Designing an antibody against a Nocardioides STAS domain

A cysteine sits at the end of a helix in this STAS domain-containing protein from Nocardioides, among isoleucines and a leucine, with arginines nearby. The binder facing this patch is an antibody Fv, numbered sequentially along each chain. All structures here are models, so read every effect on binding as a prediction rather than a measurement.

Target: MQERPLSSAYDPDTRTLAFSGTVDETSLDVFRADIAAAGTPVVIDLSDVDYFPSVAIAALIGATRSDDGSASSELLAAEGTVAQRVLRICGLPHRTS

Starting antibody: VH: DVQLQESGPSLVKPSQTLSLTCSVTGDSITDDAWSWIRKFPGNRLEYMGYVDDEGSSFYNPSLKSRISITRDTSKNQYYLDLNSVTTEDTATYYCANKAGDYWGQGTLVTVSA VL: DIVLTQSPATLSVTPGNSVSLSCRASQSIELALHWYQQKSHESPRLLIKYVSMKESGIPSRFRGRGRGTRFRLSINSVETEDFGMYFCQQLFNDPVTFGGGTKLEIK

Modelled complex:
Amino acid sequence: MQERPLSSAYDPDTRTLAFSGTVDETSLDVFRADIAAAGTPVVIDLSDVDYFPSVAIAALIGATRSDDGSASSELLAAEGTVAQRVLRICGLPHRTS
Amino acid sequence: DVQLQESGPSLVKPSQTLSLTCSVTGDSITDDAWSWIRKFPGNRLEYMGYVDDEGSSFYNPSLKSRISITRDTSKNQYYLDLNSVTTEDTATYYCANKAGDYWGQGTLVTVSA
Amino acid sequence: DIVLTQSPATLSVTPGNSVSLSCRASQSIELALHWYQQKSHESPRLLIKYVSMKESGIPSRFRGRGRGTRFRLSINSVETEDFGMYFCQQLFNDPVTFGGGTKLEIK
């Protein structure tokens, strides 16, 4: 089965960074870098992600945290998708669509 | 809203198997991972294990081959079996989802001759 | 297994004062740490996920911080309903483990 490589697109009007494809050990650094480059606050949309391992959760925790209570980034994942189920089971707050 | 309820015996004799049931309402057990946790006298908590959304089970090595966590999706229930109990297994047993958002009220199980 | 060491074991405080509870991990768990409160005869209540993400309905006086091996739960202006046990939990590696707890009691 052929996996799609990780890619992202940023929409400045909605401040949404949408990922698609595969987050794995080979793409995790790119995943973290794309999140960092988008800045905060940002909506990180994982709805089109094909594979999302629990090791990738650490990158999202850092992005969604506020160290001092300032505005933080949000997670979005369409209900029933691969990433949404991982977020739910790991207990990471997110919005669904 | 999701609710969890433990059921089973409150008294078990040493060397027997402790068997508990968690009944889940308000959500399908196929949509989450489900845990058993126990609290010993003296307020120490031990995470016993869980069954994931695909039905695979994961266990605390301290319980090794004594533990089994299974589920029945048609009854929306999951189960704890703990073999060869001793008085050291006396505890309050809780069911909870893995993320920790929902807990049962807990059931005290005493292991005594 | 990852050991979580909570200190102090007991913390006596007059309502209105602020406290800080410590949890130390035996190895880095990054941000994979939760905080629970358990009052007498109740089930554990999840307060904070992943160090600092407060659950719905948790008062603003509760605040978590930390990364790696050292974590703290702060309660500003403790109220009488806050007395009870507090546990940290790591979810970094299986098996999931809990700290030994801190009892918060009235002075």
């Amino acid at each position: 089965m052929q996996e799609r490589p990780l890619s992202s697109a940023y929409d400045p009007d909605t401040r949404t960074l949408a990922f698609s494809g595969t987050v794995d050990e080979t793409s995790l650094d790119v995943f973290r870098a794309d999140i960092a480059a988008a800045g905060t606050p940002v909506v990180i949309d994982l709805s089109d992600v094909d594979y999302f391992p629990s090791v990738a959760i650490a990158a999202l925790i850092g992005a969604t945290r506020s160290d001092d209570g300032s505005a933080s980034s949000e997670l979005l994942a369409a209900e029933g998708t691969v990433a949404q189920r991982v977020l739910r089971i790991c207990g990471l707050p997110h919005r669904t669509s | 809203d999701v609710q969890l309820q433990e059921s089973g015996p409150s008294l078990v004799k040493p060397s027997q198997t402790l068997s508990l049931t968690c009944s889940v309402t308000g959500d399908s057990i196929t949509d989450d991972a489900w845990s058993w946790i126990r609290k010993f006298p003296g307020n120490r908590l031990e995470y016993m294990g869980y069954v994931d959304d695909e039905g695979s089970s994961f266990y605390n090595p301290s319980l090794k081959s004594r533990i089994s966590i299974t589920r029945d999706t048609s009854k929306n229930q999951y189960y704890l079996d703990l073999n060869s109990v001793t008085t050291e297994d006396t505890a309050t047993y809780y069911c909870a989802n893995k993320a920790g958002d929902y807990w049962g009220q807990g059931t005290l199980v005493t292991v005594s001759a | 297994d990852i050991v979580l060491t909570q200190s102090p074991a007991t913390l006596s405080v007059t309502p209105g004062n602020s406290v800080s509870l410590s949890c130390r991990a035996s190895q880095s768990i990054e941000l994979a740490l939760h905080w629970y409160q358990q009052k007498s005869h109740e089930s554990p209540r999840l307060l904070i996920k992943y160090v600092s993400m407060k659950e719905s309905g948790i008062p603003s006086r509760f605040r978590g911080r930390g990364r790696g091996t050292r974590f703290r739960l702060s309660i500003n202006s403790v109220e009488t309903e806050d007395f009870g046990m507090y546990f940290c939990q790591q979810l970094f590696n299986d098996p999931v483990t809990f700290g030994g707890g801190t009892k918060l009691e009235i002075k």

At the outset, heavy-chain D27 and D53 form salt bridges with target R88 and R85, respectively. Light-chain Y50 lies against target I57, I61, C90 and L92 and hydrogen-bonds to the C90 backbone. This design is the first lead.

What happens with heavy-chain D32N/A33F and light-chain S52N? Prediction: the mutant is disfavored by the calculation. The two CDR-H1 residues only graze target I89, while S52 in CDR-L2 hydrogen-bonds to target R65. The mutant yields no reliable model of the complex, so the cause stays open.

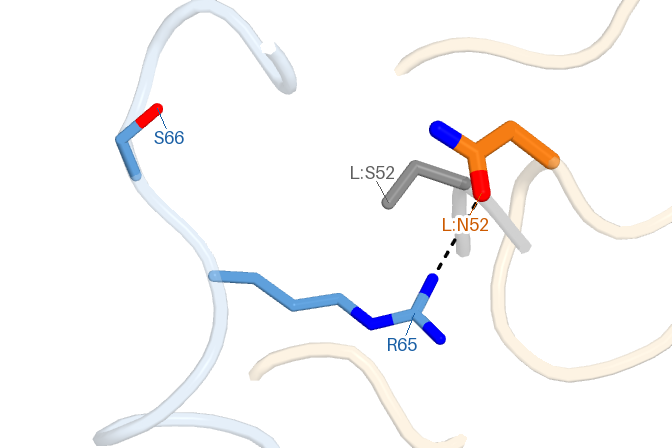
Light-chain S52N near target R65 and S66, with the old side chain gray, the new one orange and target residues blue. The close-ups each come from a single predicted structure, whose polar contacts are dashed; a bond that most other predictions lack is treated as absent in the text.

How does heavy-chain D31N/K98Y with light-chain L31E fare? Prediction: it improves binding, and becomes the current lead. In CDR-H1, N31 makes a backbone hydrogen bond to target R88, which the aspartate only brushed. In CDR-H3, Y98 packs against target I89, a nonpolar surface that plausibly suits a ring better than a lysine. In CDR-L1, E31 keeps the leucine's contact with target I61 and adds a salt bridge to R65. A like-charge encounter between light-chain R67 and target R65 also disappears. Any of these could contribute.

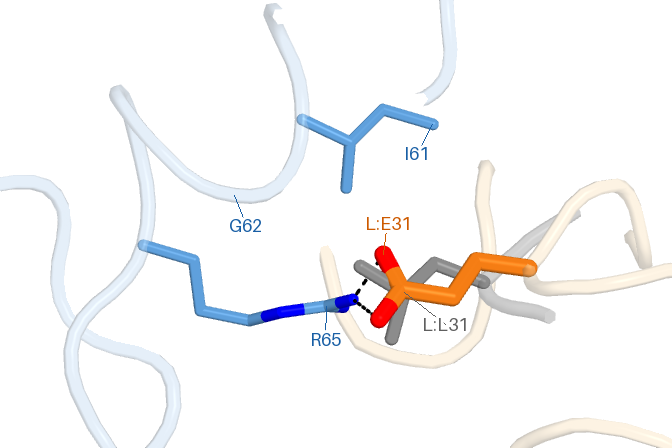
Light-chain L31E with target I61, G62 and R65.

What about heavy-chain A99D with light-chain E31G/Y50Q? Prediction: the calculation strongly disfavors this mutant. No dependable pose emerges. Glycine removes the side chain that reached target I61 and R65, glutamine replaces the ring on the hydrophobic patch, and aspartate puts a charge in CDR-H3 near target I89 and C90. Each is a plausible cost.

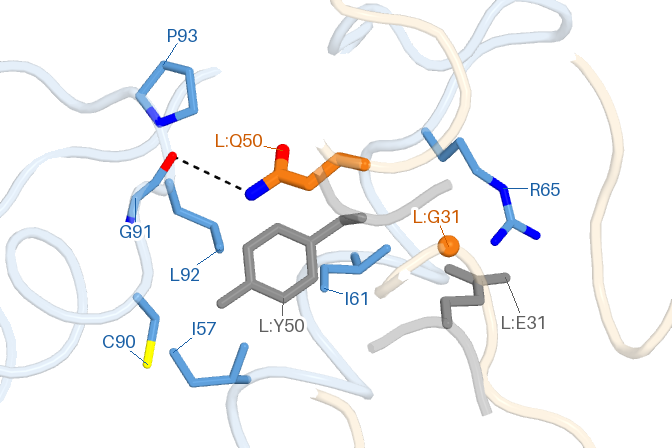
Light-chain Y50Q/E31G with target I57, I61, R65, C90 and L92.

Does heavy-chain E54Y with light-chain A32I change anything? Prediction: the pair is favored, and both substitutions enter the current lead. Heavy-chain position 54, in CDR-H2, has no stable contact before or after. In CDR-L1, I32 reaches target A58 where alanine made no lasting contact, although light-chain Y50 stops packing against target C90. Added nonpolar contact with the helix is the likelier explanation, but it is not tested alone.

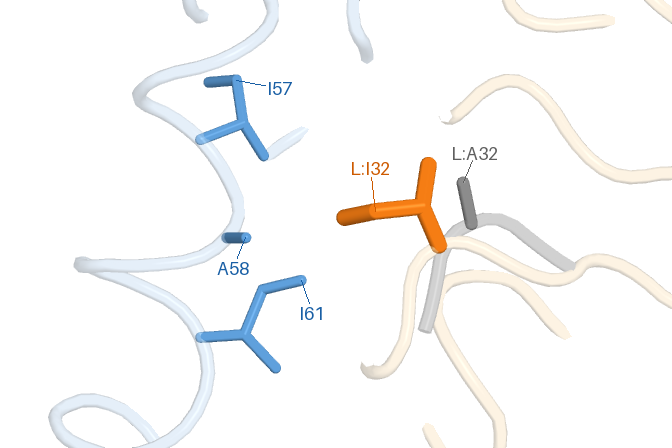
Light-chain A32I with target I57, A58 and I61.

What follows from heavy-chain D27E and light-chain Y50D? Prediction: binding is severely impaired. The lead uses D27 to pair with target R88 and Y50 to cover target I57, I61 and L92. The mutant cannot be placed with confidence. A carboxylate seems a poor replacement for a ring on those hydrocarbon side chains, though the longer acid at heavy-chain 27 may also matter.

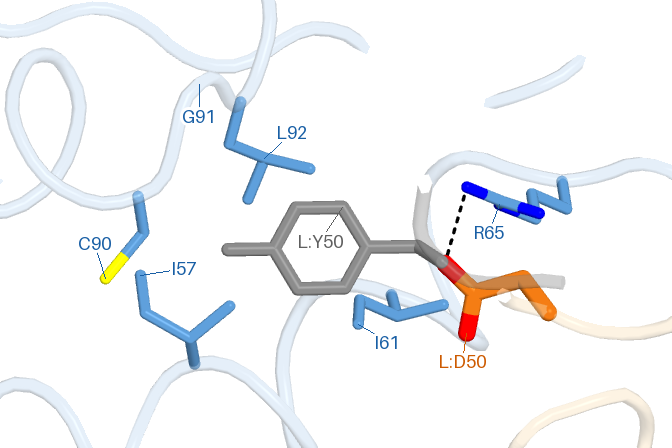
Light-chain Y50D with target I57, I61, C90 and L92.

And heavy-chain T30W with light-chain E31V? Prediction: this mutant is favored, and takes over as the current lead. In CDR-H1, W30 trades the threonine's backbone hydrogen bond to target R85 for packing against it, as flat rings often do with arginine. V31 gives up the salt bridge to target R65 but touches both A58 and I61. Heavy-chain N31 gains packing on target R85 and a side-chain hydrogen bond to R88, while light-chain S52 switches from target R65 to the G69 backbone. Together, these gains appear to outweigh the lost charge pairing.

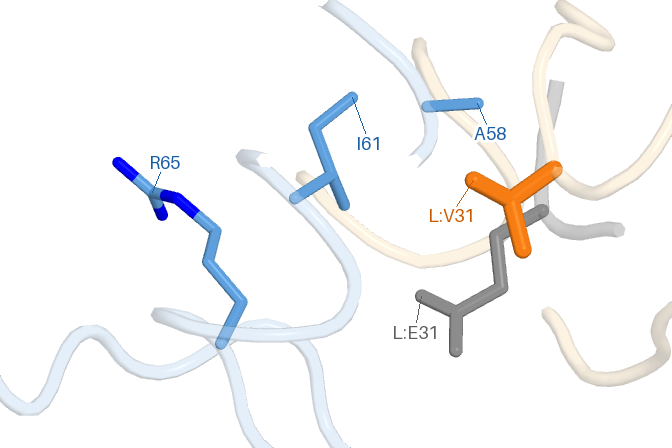
Light-chain E31V with target A58, I61 and R65.

Where does heavy-chain D53Y with light-chain V31A/F92N land? Prediction: it is heavily disfavored. In CDR-H2, Y53 still touches target I89 and hydrogen-bonds to R85, but cannot form the salt bridge. A31 loses the valine's packing on target A58 and I61. In CDR-L3, F92 rested on target S54 and V55, with a backbone hydrogen bond to S54, whereas N92 only skims this helix. All three surrender something.

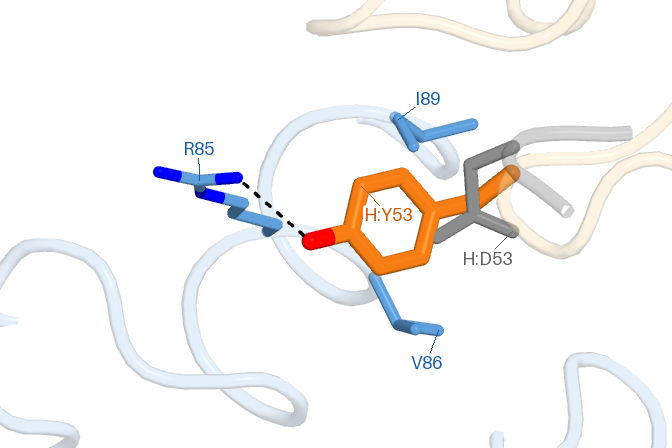
Heavy-chain D53Y with target R85, V86 and I89, the old binder superimposed on the new pose.

What of heavy-chain W30T and light-chain I32V? Prediction: the pair greatly impairs binding. T30 makes no lasting contact, and neighboring N31 loses its packing on target R85 and its side-chain bond to R88. In the lead, I32 now spans target S54, I57 and A58, but valine, one carbon smaller, retains only A58. Both positions seem to need enough bulk to reach the target.

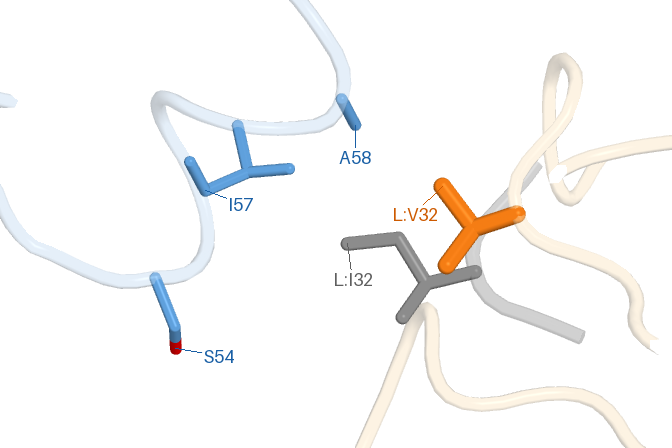
Light-chain I32V with target S54, I57 and A58.

How does the calculation treat heavy-chain Y98W with light-chain E30V/M53D? Prediction: it disfavors them by a wide margin. W98 packs against target C90 instead of I89, and V30 in CDR-L1 loses the glutamate's contact with target A58. In CDR-L2, M53 lay across target R65, L92 and P93, whereas D53 offers only a salt bridge to R65. Heavy-chain D27 also loses its bridge to target R88. The new charge pair apparently cannot repay these losses.

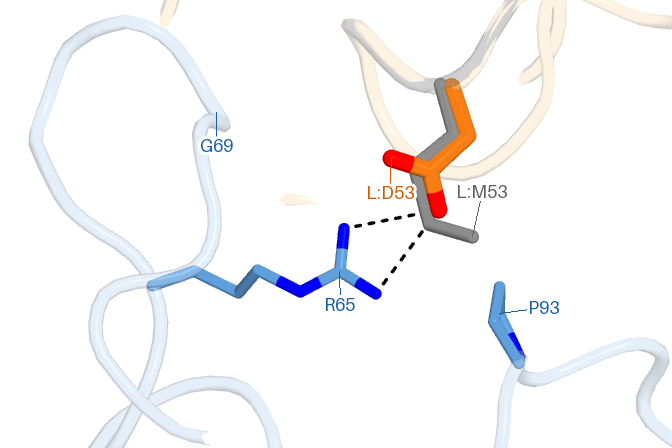
Light-chain M53D with target R65, G69 and P93, the old binder superimposed on the new pose.

What results from heavy-chain D27E with light-chain Y50W/S52D? Prediction: binding is sharply impaired. W50 covers the hydrophobic patch broadly and makes a backbone hydrogen bond to target R65, but lacks the tyrosine's bond to the C90 backbone. D52 exchanges the serine's bond to target G69 for a salt bridge with R65. E27 fails to reproduce the bridge to target R88, and heavy-chain N31 loses its packing there too. Precise polar geometry may count for more than extra surface.

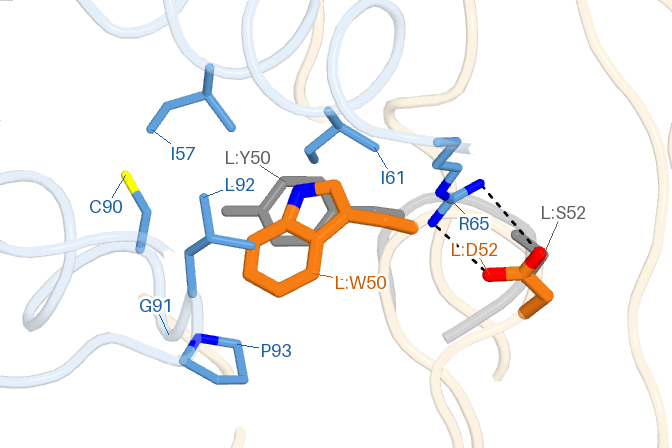
Light-chain Y50W/S52D with target I57, I61, R65, C90 and L92.

What does heavy-chain D32K with light-chain V31I do? Prediction: it is disfavored. I31 touches target A58 and I61 as valine does, and K32, like the aspartate, only grazes target R88 and I89. The visible changes lie nearby: heavy-chain D27 and W30 lose their holds on target R88 and R85, while heavy-chain D52 and D53 gain salt bridges. A positive charge near these arginines may unsettle the arrangement.

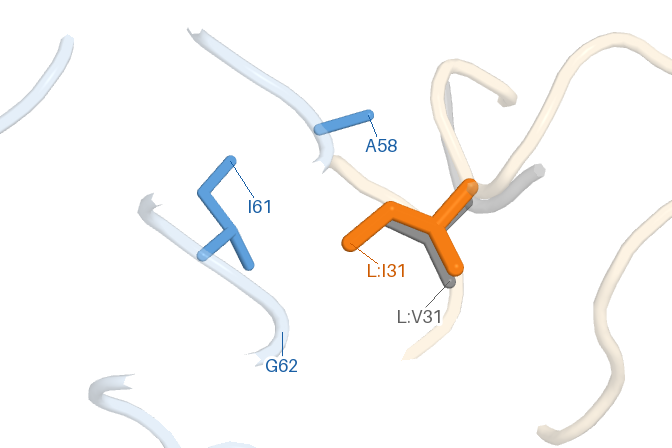
Light-chain V31I with target A58, I61 and G62.

How about heavy-chain Y98F with light-chain E30R/Y50S? Prediction: this mutant is strongly disfavored. It gives no trustworthy pose to inspect. Serine is probably too small to replace Y50 over target I57, I61 and L92. However, Y98 also loses its hydroxyl beside target I89, and the charge next to target A58 is reversed.

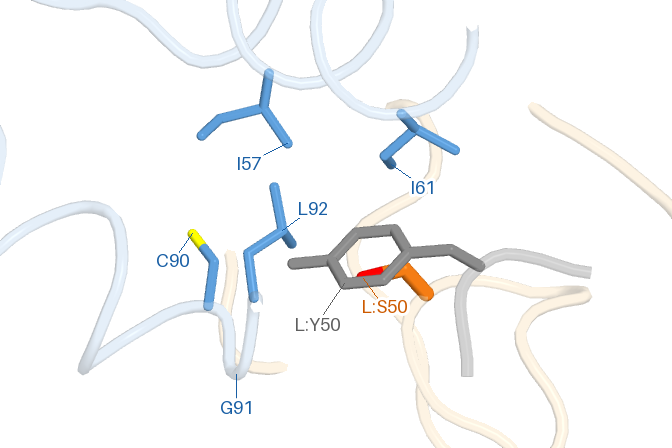
Light-chain Y50S with target I57, I61, C90 and L92.

What is the effect of heavy-chain W30T with light-chain F92L? Prediction: the substitutions impair binding. Threonine again leaves target R85 without the ring's contact. L92 only brushes target S54, losing the phenylalanine's packing and backbone hydrogen bond. As with asparagine earlier, a smaller side chain here seems unable to cover target S54 and V55.

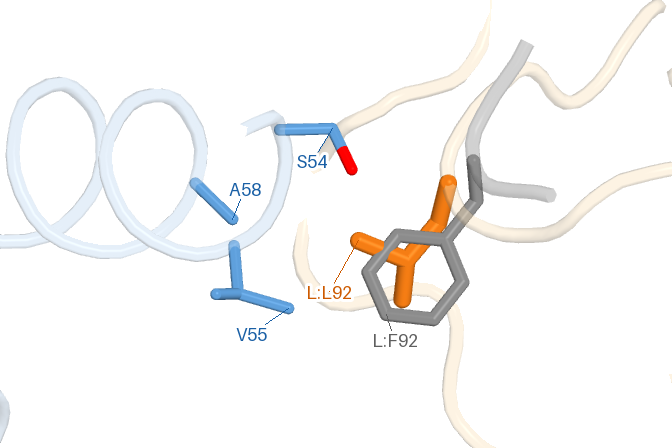
Light-chain F92L with target S54, V55 and A58.

And if heavy-chain W30Q/A33V is tried? Prediction: the calculation disfavors it. V33 packs against target I89, which alanine only grazed, but Q30 makes no stable contact. Heavy-chain N31 loses the same contacts as in both W30T mutants, suggesting that the tryptophan also helps position its neighbor.

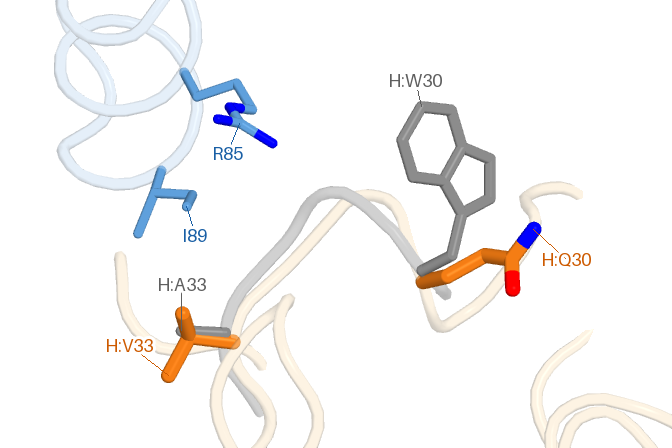
Heavy-chain A33V/W30Q with target R85 and I89.

What comes of heavy-chain Y98L with light-chain V31L? Prediction: binding is greatly impaired. L98 scarcely reaches target I89, and L31 keeps target I61 but loses A58. Light-chain S52 and F92 also lose their hydrogen bonds to the target. Leucine is hydrophobic, so shape is probably the difficulty at one or both positions.

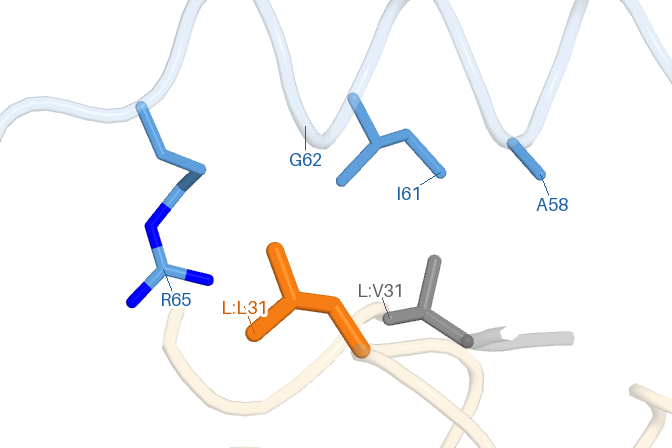
Light-chain V31L with target A58, I61, G62 and R65.

The best design is therefore the current lead, carrying heavy-chain T30W/D31N/E54Y/K98Y and light-chain L31V/A32I. It is predicted to bind far better than the starting antibody, with a confidently modeled interface.

Final antibody: VH: DVQLQESGPSLVKPSQTLSLTCSVTGDSIWNDAWSWIRKFPGNRLEYMGYVDDYGSSFYNPSLKSRISITRDTSKNQYYLDLNSVTTEDTATYYCANYAGDYWGQGTLVTVSA VL: DIVLTQSPATLSVTPGNSVSLSCRASQSIEVILHWYQQKSHESPRLLIKYVSMKESGIPSRFRGRGRGTRFRLSINSVETEDFGMYFCQQLFNDPVTFGGGTKLEIK

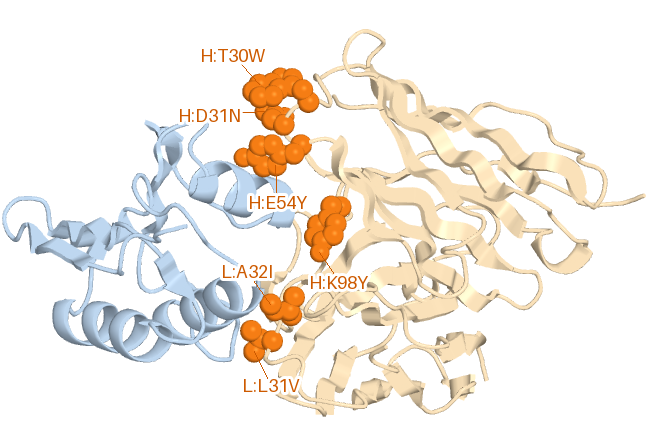
The final complex, with the target pale blue, the binder pale orange and side chains that differ from the start as orange spheres.

What does this target want? Around target R85, R88 and I89, the predictions favor heavy-chain aspartates at 27 and 53 for salt bridges, tryptophan at 30 and asparagine at 31 against the arginines, and tyrosine at 98 on the isoleucine. Along the target helix from S54 to I61, they favor closely fitting nonpolar light-chain residues: V31, I32 and F92. Light-chain Y50 covers target I57, I61 and L92 while bonding to the C90 backbone, with light-chain K49, S52 and M53 holding the adjacent loops.

The predictions argue against shrinking these packing residues, replacing light-chain Y50, lengthening heavy-chain D27, or trading packing for a salt bridge to target R65. Because every mutant combines substitutions, these preferences remain inferences about individual positions.